Engineer: The target is the YcgL domain-containing protein CGSHiEE_04830 from Haemophilus influenzae.

Target sequence: MLCAIYKSKKKLGSYLYVANREDFSLVPSVLLEHFGKPELVMMFNLLGRKALYNVDCNEVLETIKRQGFYLQIAKQDDGLFNSLSEIK

Starting minibinder: MSKMEKILKKSKALKRLINQMISLQREMREIVREARKKGRKHLSKKDLKIFRSLYLRLRQNYVIYLFISN

Backbone model:
């Protein structure tokens, strides 16, 4: 499955993934307003052998199938999963 | 669109995201609670898959929330 990856000039370090090149119809308008004009970086095969830098391809694929896009920002909290999954 | 209408649109989007995050977190807590009732020290493989799926949905909503709120 190919996806189109766009970068934001307005919010540096932010990337927007969509299933179809130039199709932002499933992206909330408020999000696009904050993202600015999307600039295509690349087309990427989510089912291929190549890995994405700092992104889980399976997460991206499942998210695009669910909501029609995937938003990546510069920092994410990796400790939250362990905190929420702990049985106390 | 007026400034007021833009503020209300953003507020509605943020409220929807918060409600979805609360619902997802509630589902995740229920999985942990049920595992605790069974005396388990760790989530089963089956429960962990469900929990991880809910977590990824929660994280996307949170990322979008942060992005729009700034």
């Amino acid at each position: 499955m190919l996806c189109a990856i766009y970068k934001s000039k307005k919010k540096l370090g932010s990337y927007l993934y969509v299933a179809n090149r130039e199709d932002f119809s499933l992206v909330p308008s408020v999000l696009l307003e904050h993202f600015g004009k999307p600039e295509l970086v690349m087309m990427f095969n989510l089912l291929g052998r190549k890995a994405l830098y700092n992104v889980d391809c399976n997460e991206v694929l499942e998210t695009i199938k669910r909501q029609g896009f995937y938003l990546q920002i510069a920092k994410q909290d990796d400790g939250l999963f362990n905190s929420l999954s702990e049985i106390k | 669109m007026s400034k007021m209408e833009k503020i209300l649109k953003k507020s509605k989007a943020l409220k929807r995201l918060i409600n979805q995050m609360i619902s997802l977190q509630r589902e995740m807590r229920e999985i942990v609670r049920e595992a605790r009732k069974k005396g388990r020290k760790h989530l089963s493989k089956k429960d962990l898959k469900i929990f991880r799926s809910l977590y990824l949905r929660l994280r996307q909503n949170y990322v979008i929330y942060l992005f729009i709120s700034n």

All structures and effects on binding discussed here are computed, not measured.

The first round is Leu56→Asn, in the binder's second helix. What happens?

Analyst: The edit is predicted to be neutral. Like leucine, asparagine rests against target Glu59, and it adds a hydrogen bond to target Glu62. That bond brings no net gain, so the starting design remains the parent, the best design so far.

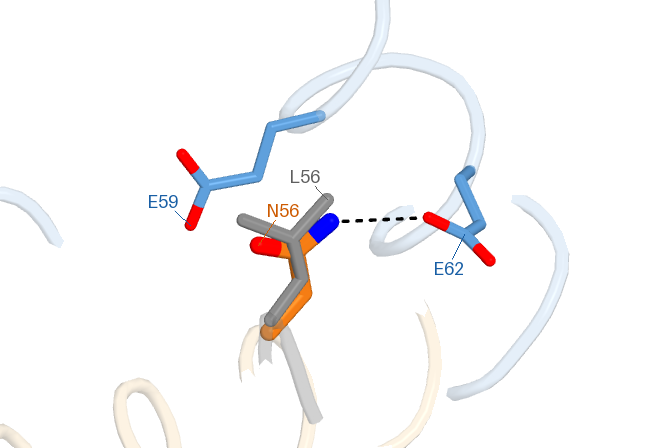
Leu56→Asn beside target Glu59 and Glu62, with the old side chain in gray, the new one in orange and target residues in blue. Dashes in these pictures mark polar contacts in a single prediction; some don't hold up in repeat predictions, and the text doesn't count them.

Engineer: What about Val63→Thr, further along that helix?

Analyst: The modelled interaction gets slightly stronger. Threonine has nearly the shape of valine and keeps the contacts with target Leu71 and Ile73. It also forms a hydrogen bond to target Gln76, which may explain the small gain. The edit joins the parent.

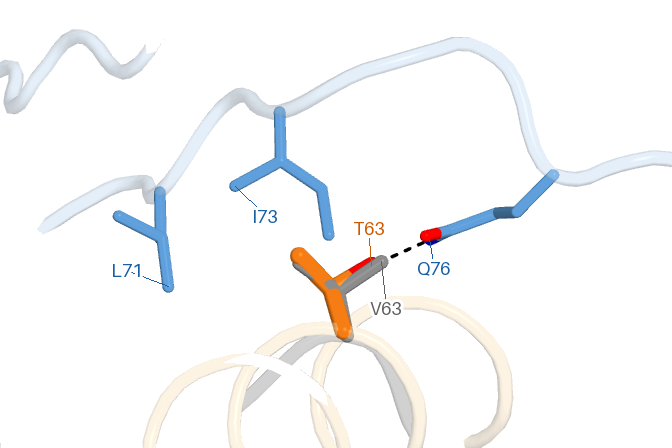
Val63→Thr with target Leu71, Ile73 and Gln76.

Engineer: How does Asn70→Trp fare, at the binder's C-terminus?

Analyst: Predicted affinity is essentially unchanged. Either residue makes a backbone hydrogen bond to target Lys11, which needs no particular side chain, and the large indole ring finds no steady partner. The parent keeps asparagine.

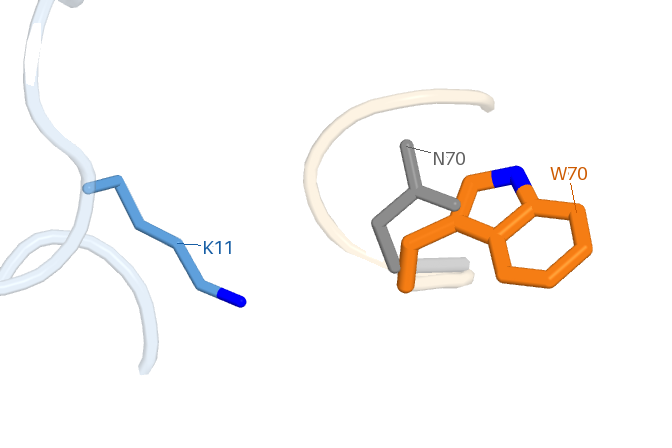
Asn70→Trp next to target Lys11.

Engineer: And Arg40→Lys, in the loop between the binder's helices?

Analyst: No real change in affinity is expected. Both side chains are positive and only graze target Ile87, so there is probably little to gain or lose. Arginine stays.

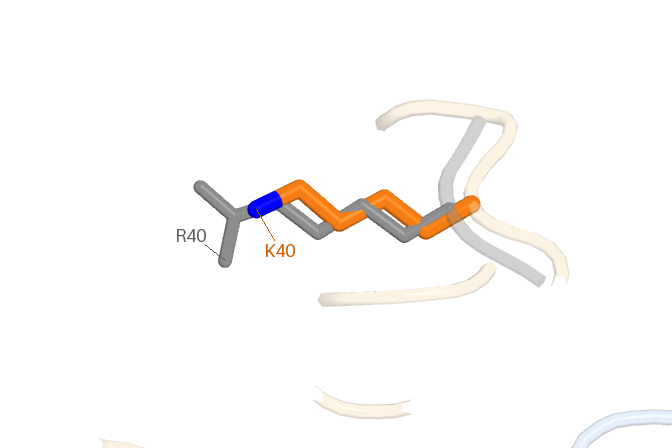
Arg40→Lys, with no target residue near enough to draw.

Engineer: What does Phe67→His do, near the end of the second helix?

Analyst: It is expected to reduce affinity. Phenylalanine nestles among target Lys11, Ser14, Leu31, His34, Phe35, Leu71 and Ile73. Histidine gains hydrogen bonds, including to the backbone of target Leu31 and Phe35, but loses touch with Ser14 and Ile73. A smaller, more polar ring probably suits this largely hydrophobic pocket less well. The parent retains phenylalanine.

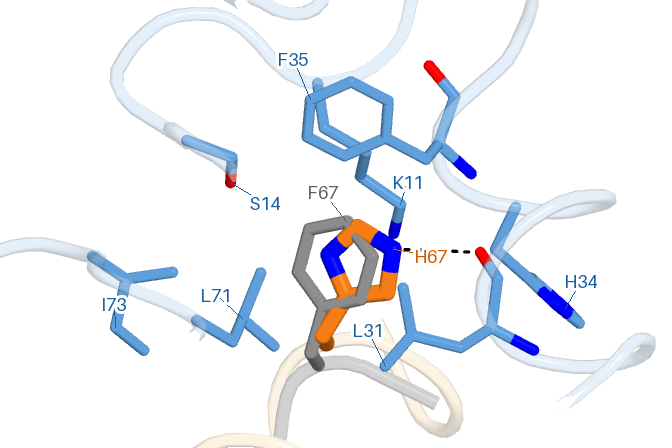
Phe67→His among target Lys11, Ser14, Leu31, His34, Phe35, Leu71 and Ile73.

Engineer: Back at binder position 56, what comes of Leu56→Lys?

Analyst: The predicted effect is negative. Lysine preserves the contact with target Glu59 and forms a salt bridge to target Asp56. Elsewhere, however, binder Gln60 loses its hydrogen bond to target Gln67, and binder Lys9 its salt bridge to target Glu33. Those losses may outweigh the new pairing, though the cause is uncertain. The edit is dropped.

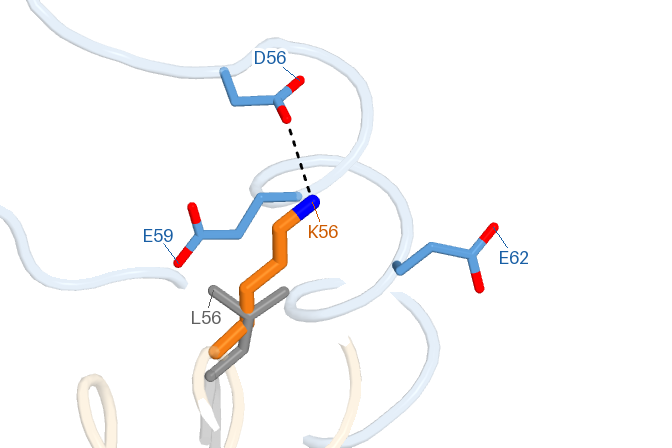
Leu56→Lys with target Asp56, Glu59 and Glu62.

Engineer: The next round is Arg52→Val, also in the second helix. What is the result?

Analyst: The modelled interaction is about as strong as before. Valine lies against target Phe81 just as arginine does, suggesting that this contact needs neither length nor charge. The parent is unchanged.

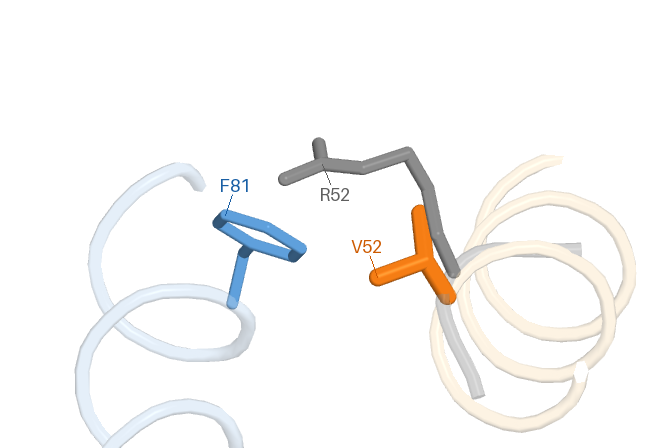
Arg52→Val beside target Phe81.

Engineer: How about Leu66→Met, in the same helix?

Analyst: It is predicted to be slightly deleterious. Neither residue holds a steady contact with the target in this comparison. A few contacts from the first helix disappear, including binder Val32 with target Ser85, but nothing local explains the decline. Leucine stays.

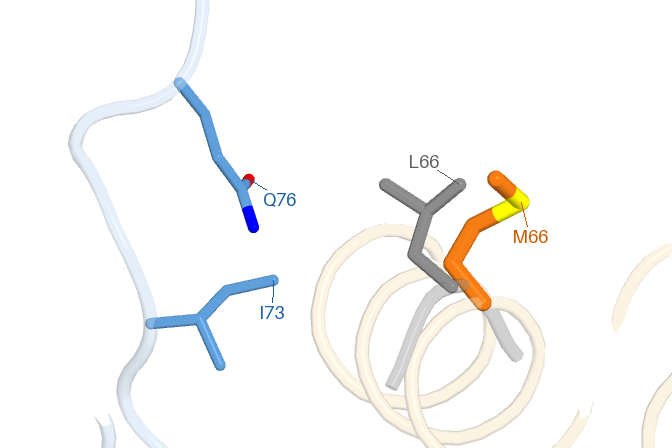
Leu66→Met near target Ile73 and Gln76.

Engineer: What follows from Gln60→Asp, midway along that helix?

Analyst: The predicted effect is neutral. Glutamine touches target Thr63 and Tyr70 and hydrogen-bonds to target Gln67 and the backbone of Leu71. The shorter, negative aspartate trades that network for a salt bridge to target Arg66 and a simple contact with Gln67. The two arrangements seem roughly equivalent, and the parent keeps glutamine.

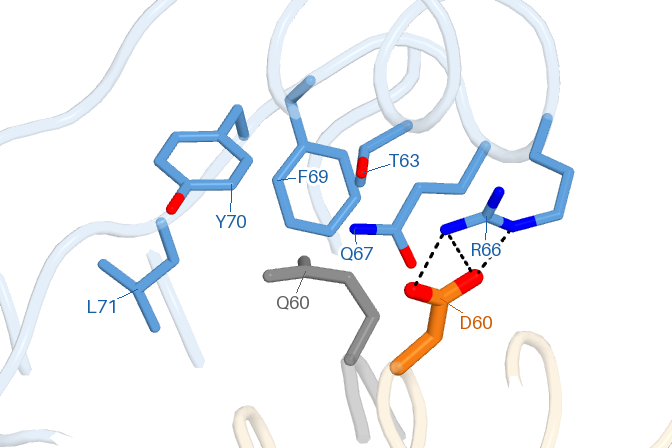
Gln60→Asp with target Thr63, Arg66, Gln67, Phe69, Tyr70 and Leu71.

Engineer: And Val32→Lys, in the binder's first helix?

Analyst: Expected affinity stays about level. Valine sits against target Ser85 and Ile87, whereas lysine hydrogen-bonds to the backbone of target Leu84 and Glu86. Polar bonds apparently substitute for the packing without improving on it, so the edit is not carried forward.

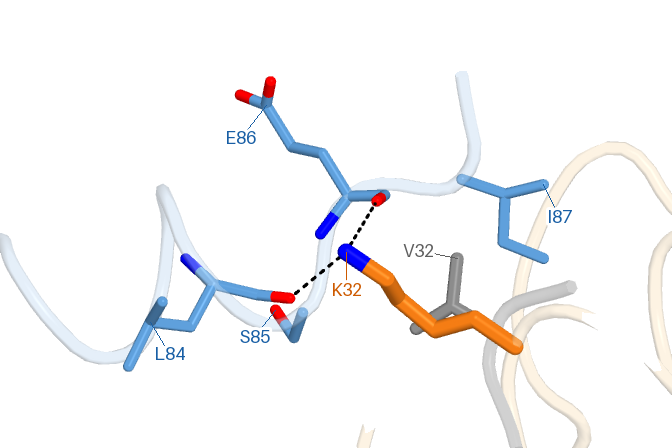
Val32→Lys alongside target Leu84, Ser85, Glu86 and Ile87.

Engineer: What does Leu56→Arg give?

Analyst: This edit is predicted to be neutral. Arginine still touches target Glu59 and adds salt bridges to target Asp56 and Glu62. Meanwhile binder Arg59 loses its own bridge to target Glu59, which may cancel the benefit. As with lysine, facing this acidic patch with a positive charge yields no predicted gain. The parent stands.

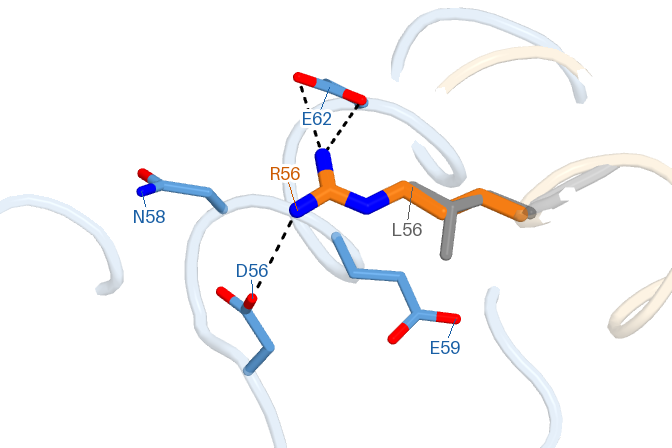
Leu56→Arg with target Asp56, Asn58, Glu59 and Glu62.

Engineer: How does Lys10→Gln turn out, early in the first helix?

Analyst: The modelled interaction hardly changes in strength. Lysine leans on target His34, while glutamine touches target Val30 instead, and binder Ile68 picks up packing with His34. The charge here seems dispensable, but with nothing gained, lysine remains.

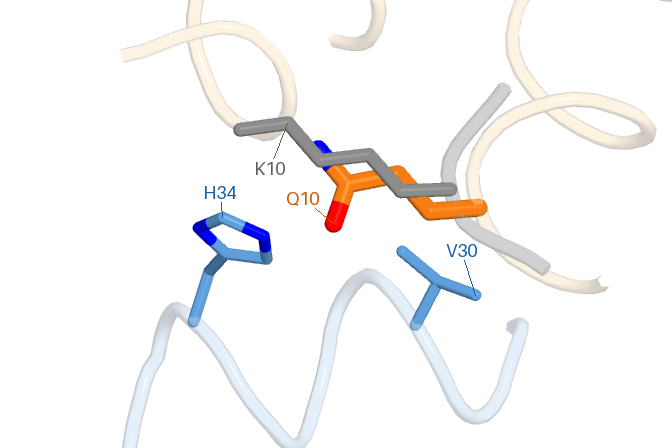
Lys10→Gln near target Val30 and His34.

Engineer: What is the outcome of Leu56→Ile?

Analyst: It is expected to enhance affinity. Isoleucine meets target Glu59 as leucine does, and nearby binder Ser53 gains a hydrogen bond to target Glu62. Both side chains are hydrophobic and equal in size, so shape is the likelier cause: branching closer to the backbone may seat this part of the helix better than leucine, asparagine, lysine or arginine does. The parent now carries Ile56 along with Thr63.

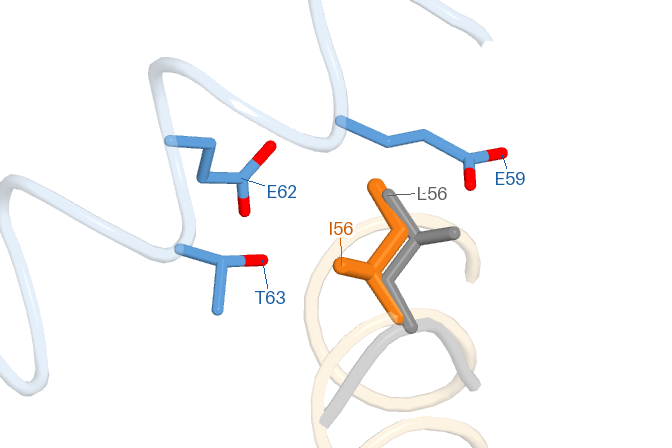
Leu56→Ile beside target Glu59, Glu62 and Thr63.

Engineer: What about Ile68→Asn, at the far end of the second helix?

Analyst: The modelled interaction gets weaker. Isoleucine lies against target Val30, Leu31 and His34. Asparagine keeps the Val30 contact and the backbone hydrogen bond to His34, but gives up the other packing. A polar amide is probably a poor cover for this mostly nonpolar patch, and the edit is set aside.

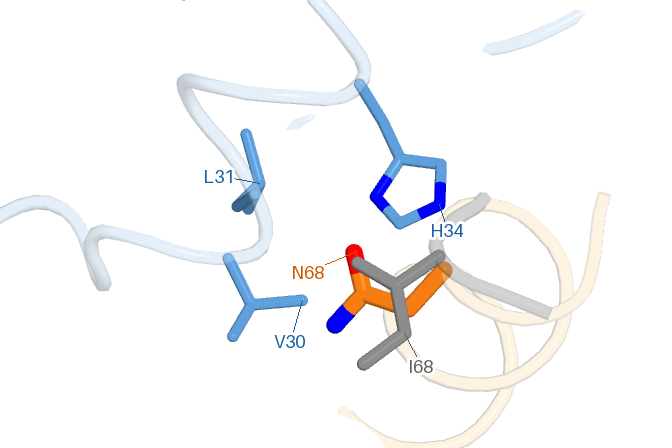
Ile68→Asn with target Val30, Leu31 and His34, the old binder superimposed on the new pose.

Engineer: And Leu48→Arg, near the start of that helix?

Analyst: The predicted effect is positive. Neither residue makes a lasting contact with the target in this comparison, so there is no direct explanation. Elsewhere, binder Met28 and Arg29 come to rest on target Ile87, and binder Tyr62 on target Leu80. Arginine may indirectly favor a different fit against the target's C-terminal stretch. The edit enters the parent.

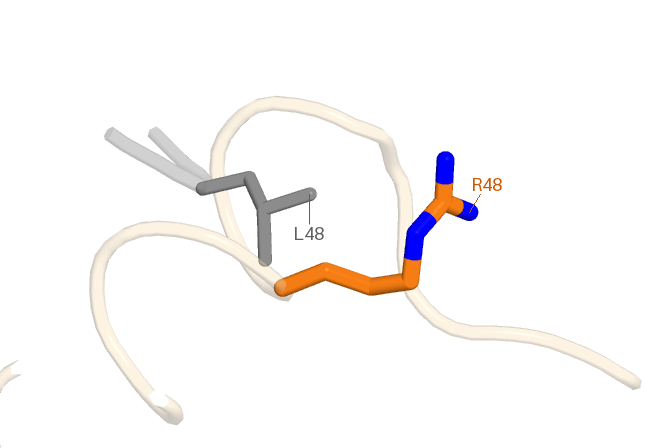
Leu48→Arg, with no target residue within drawing range.

Engineer: Which design is best overall?

Analyst: The one combining Val63→Thr, Leu56→Ile and Leu48→Arg. Its modelled interaction is far stronger than that of the starting design, and its interface is predicted with confidence.

Final sequence: MSKMEKILKKSKALKRLINQMISLQREMREIVREARKKGRKHLSKKDRKIFRSLYIRLRQNYTIYLFISN

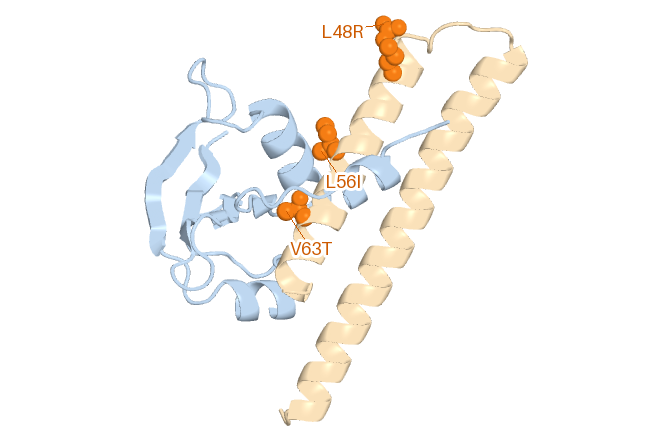
The whole final complex, with the target in pale blue, the binder in pale orange and the side chains of binder Arg48, Ile56 and Thr63 as orange spheres.

Engineer: So what does this target want from a binder?

Analyst: The predictions favor an interface carried mainly by the second helix, with a hydrophobic anchor at its end. That means phenylalanine at binder position 67, in the pocket around target Leu31, Phe35, Leu71 and Ile73, and a nonpolar side chain such as isoleucine at 68, over target Val30 and Leu31. Binder Ile64 shares this surface, though no edit tests it. Threonine has a slight edge over valine at binder position 63, although its hydrogen bond to target Gln76 is absent from the final model.

At binder position 56, the predictions prefer isoleucine despite the acidic surroundings. Position 60 accepts either glutamine's hydrogen bonds or aspartate's salt bridge. Position 48 does better with arginine than leucine, apparently indirectly, while the edits tried at 10, 32, 40, 52 and 70 make little difference.

The edits to avoid are polar replacements at binder positions 67 and 68, lysine at 56 and, more mildly, methionine at 66. An added hydrogen bond or salt bridge does not by itself raise predicted affinity here, and the predictions favor keeping the hydrophobic packing intact.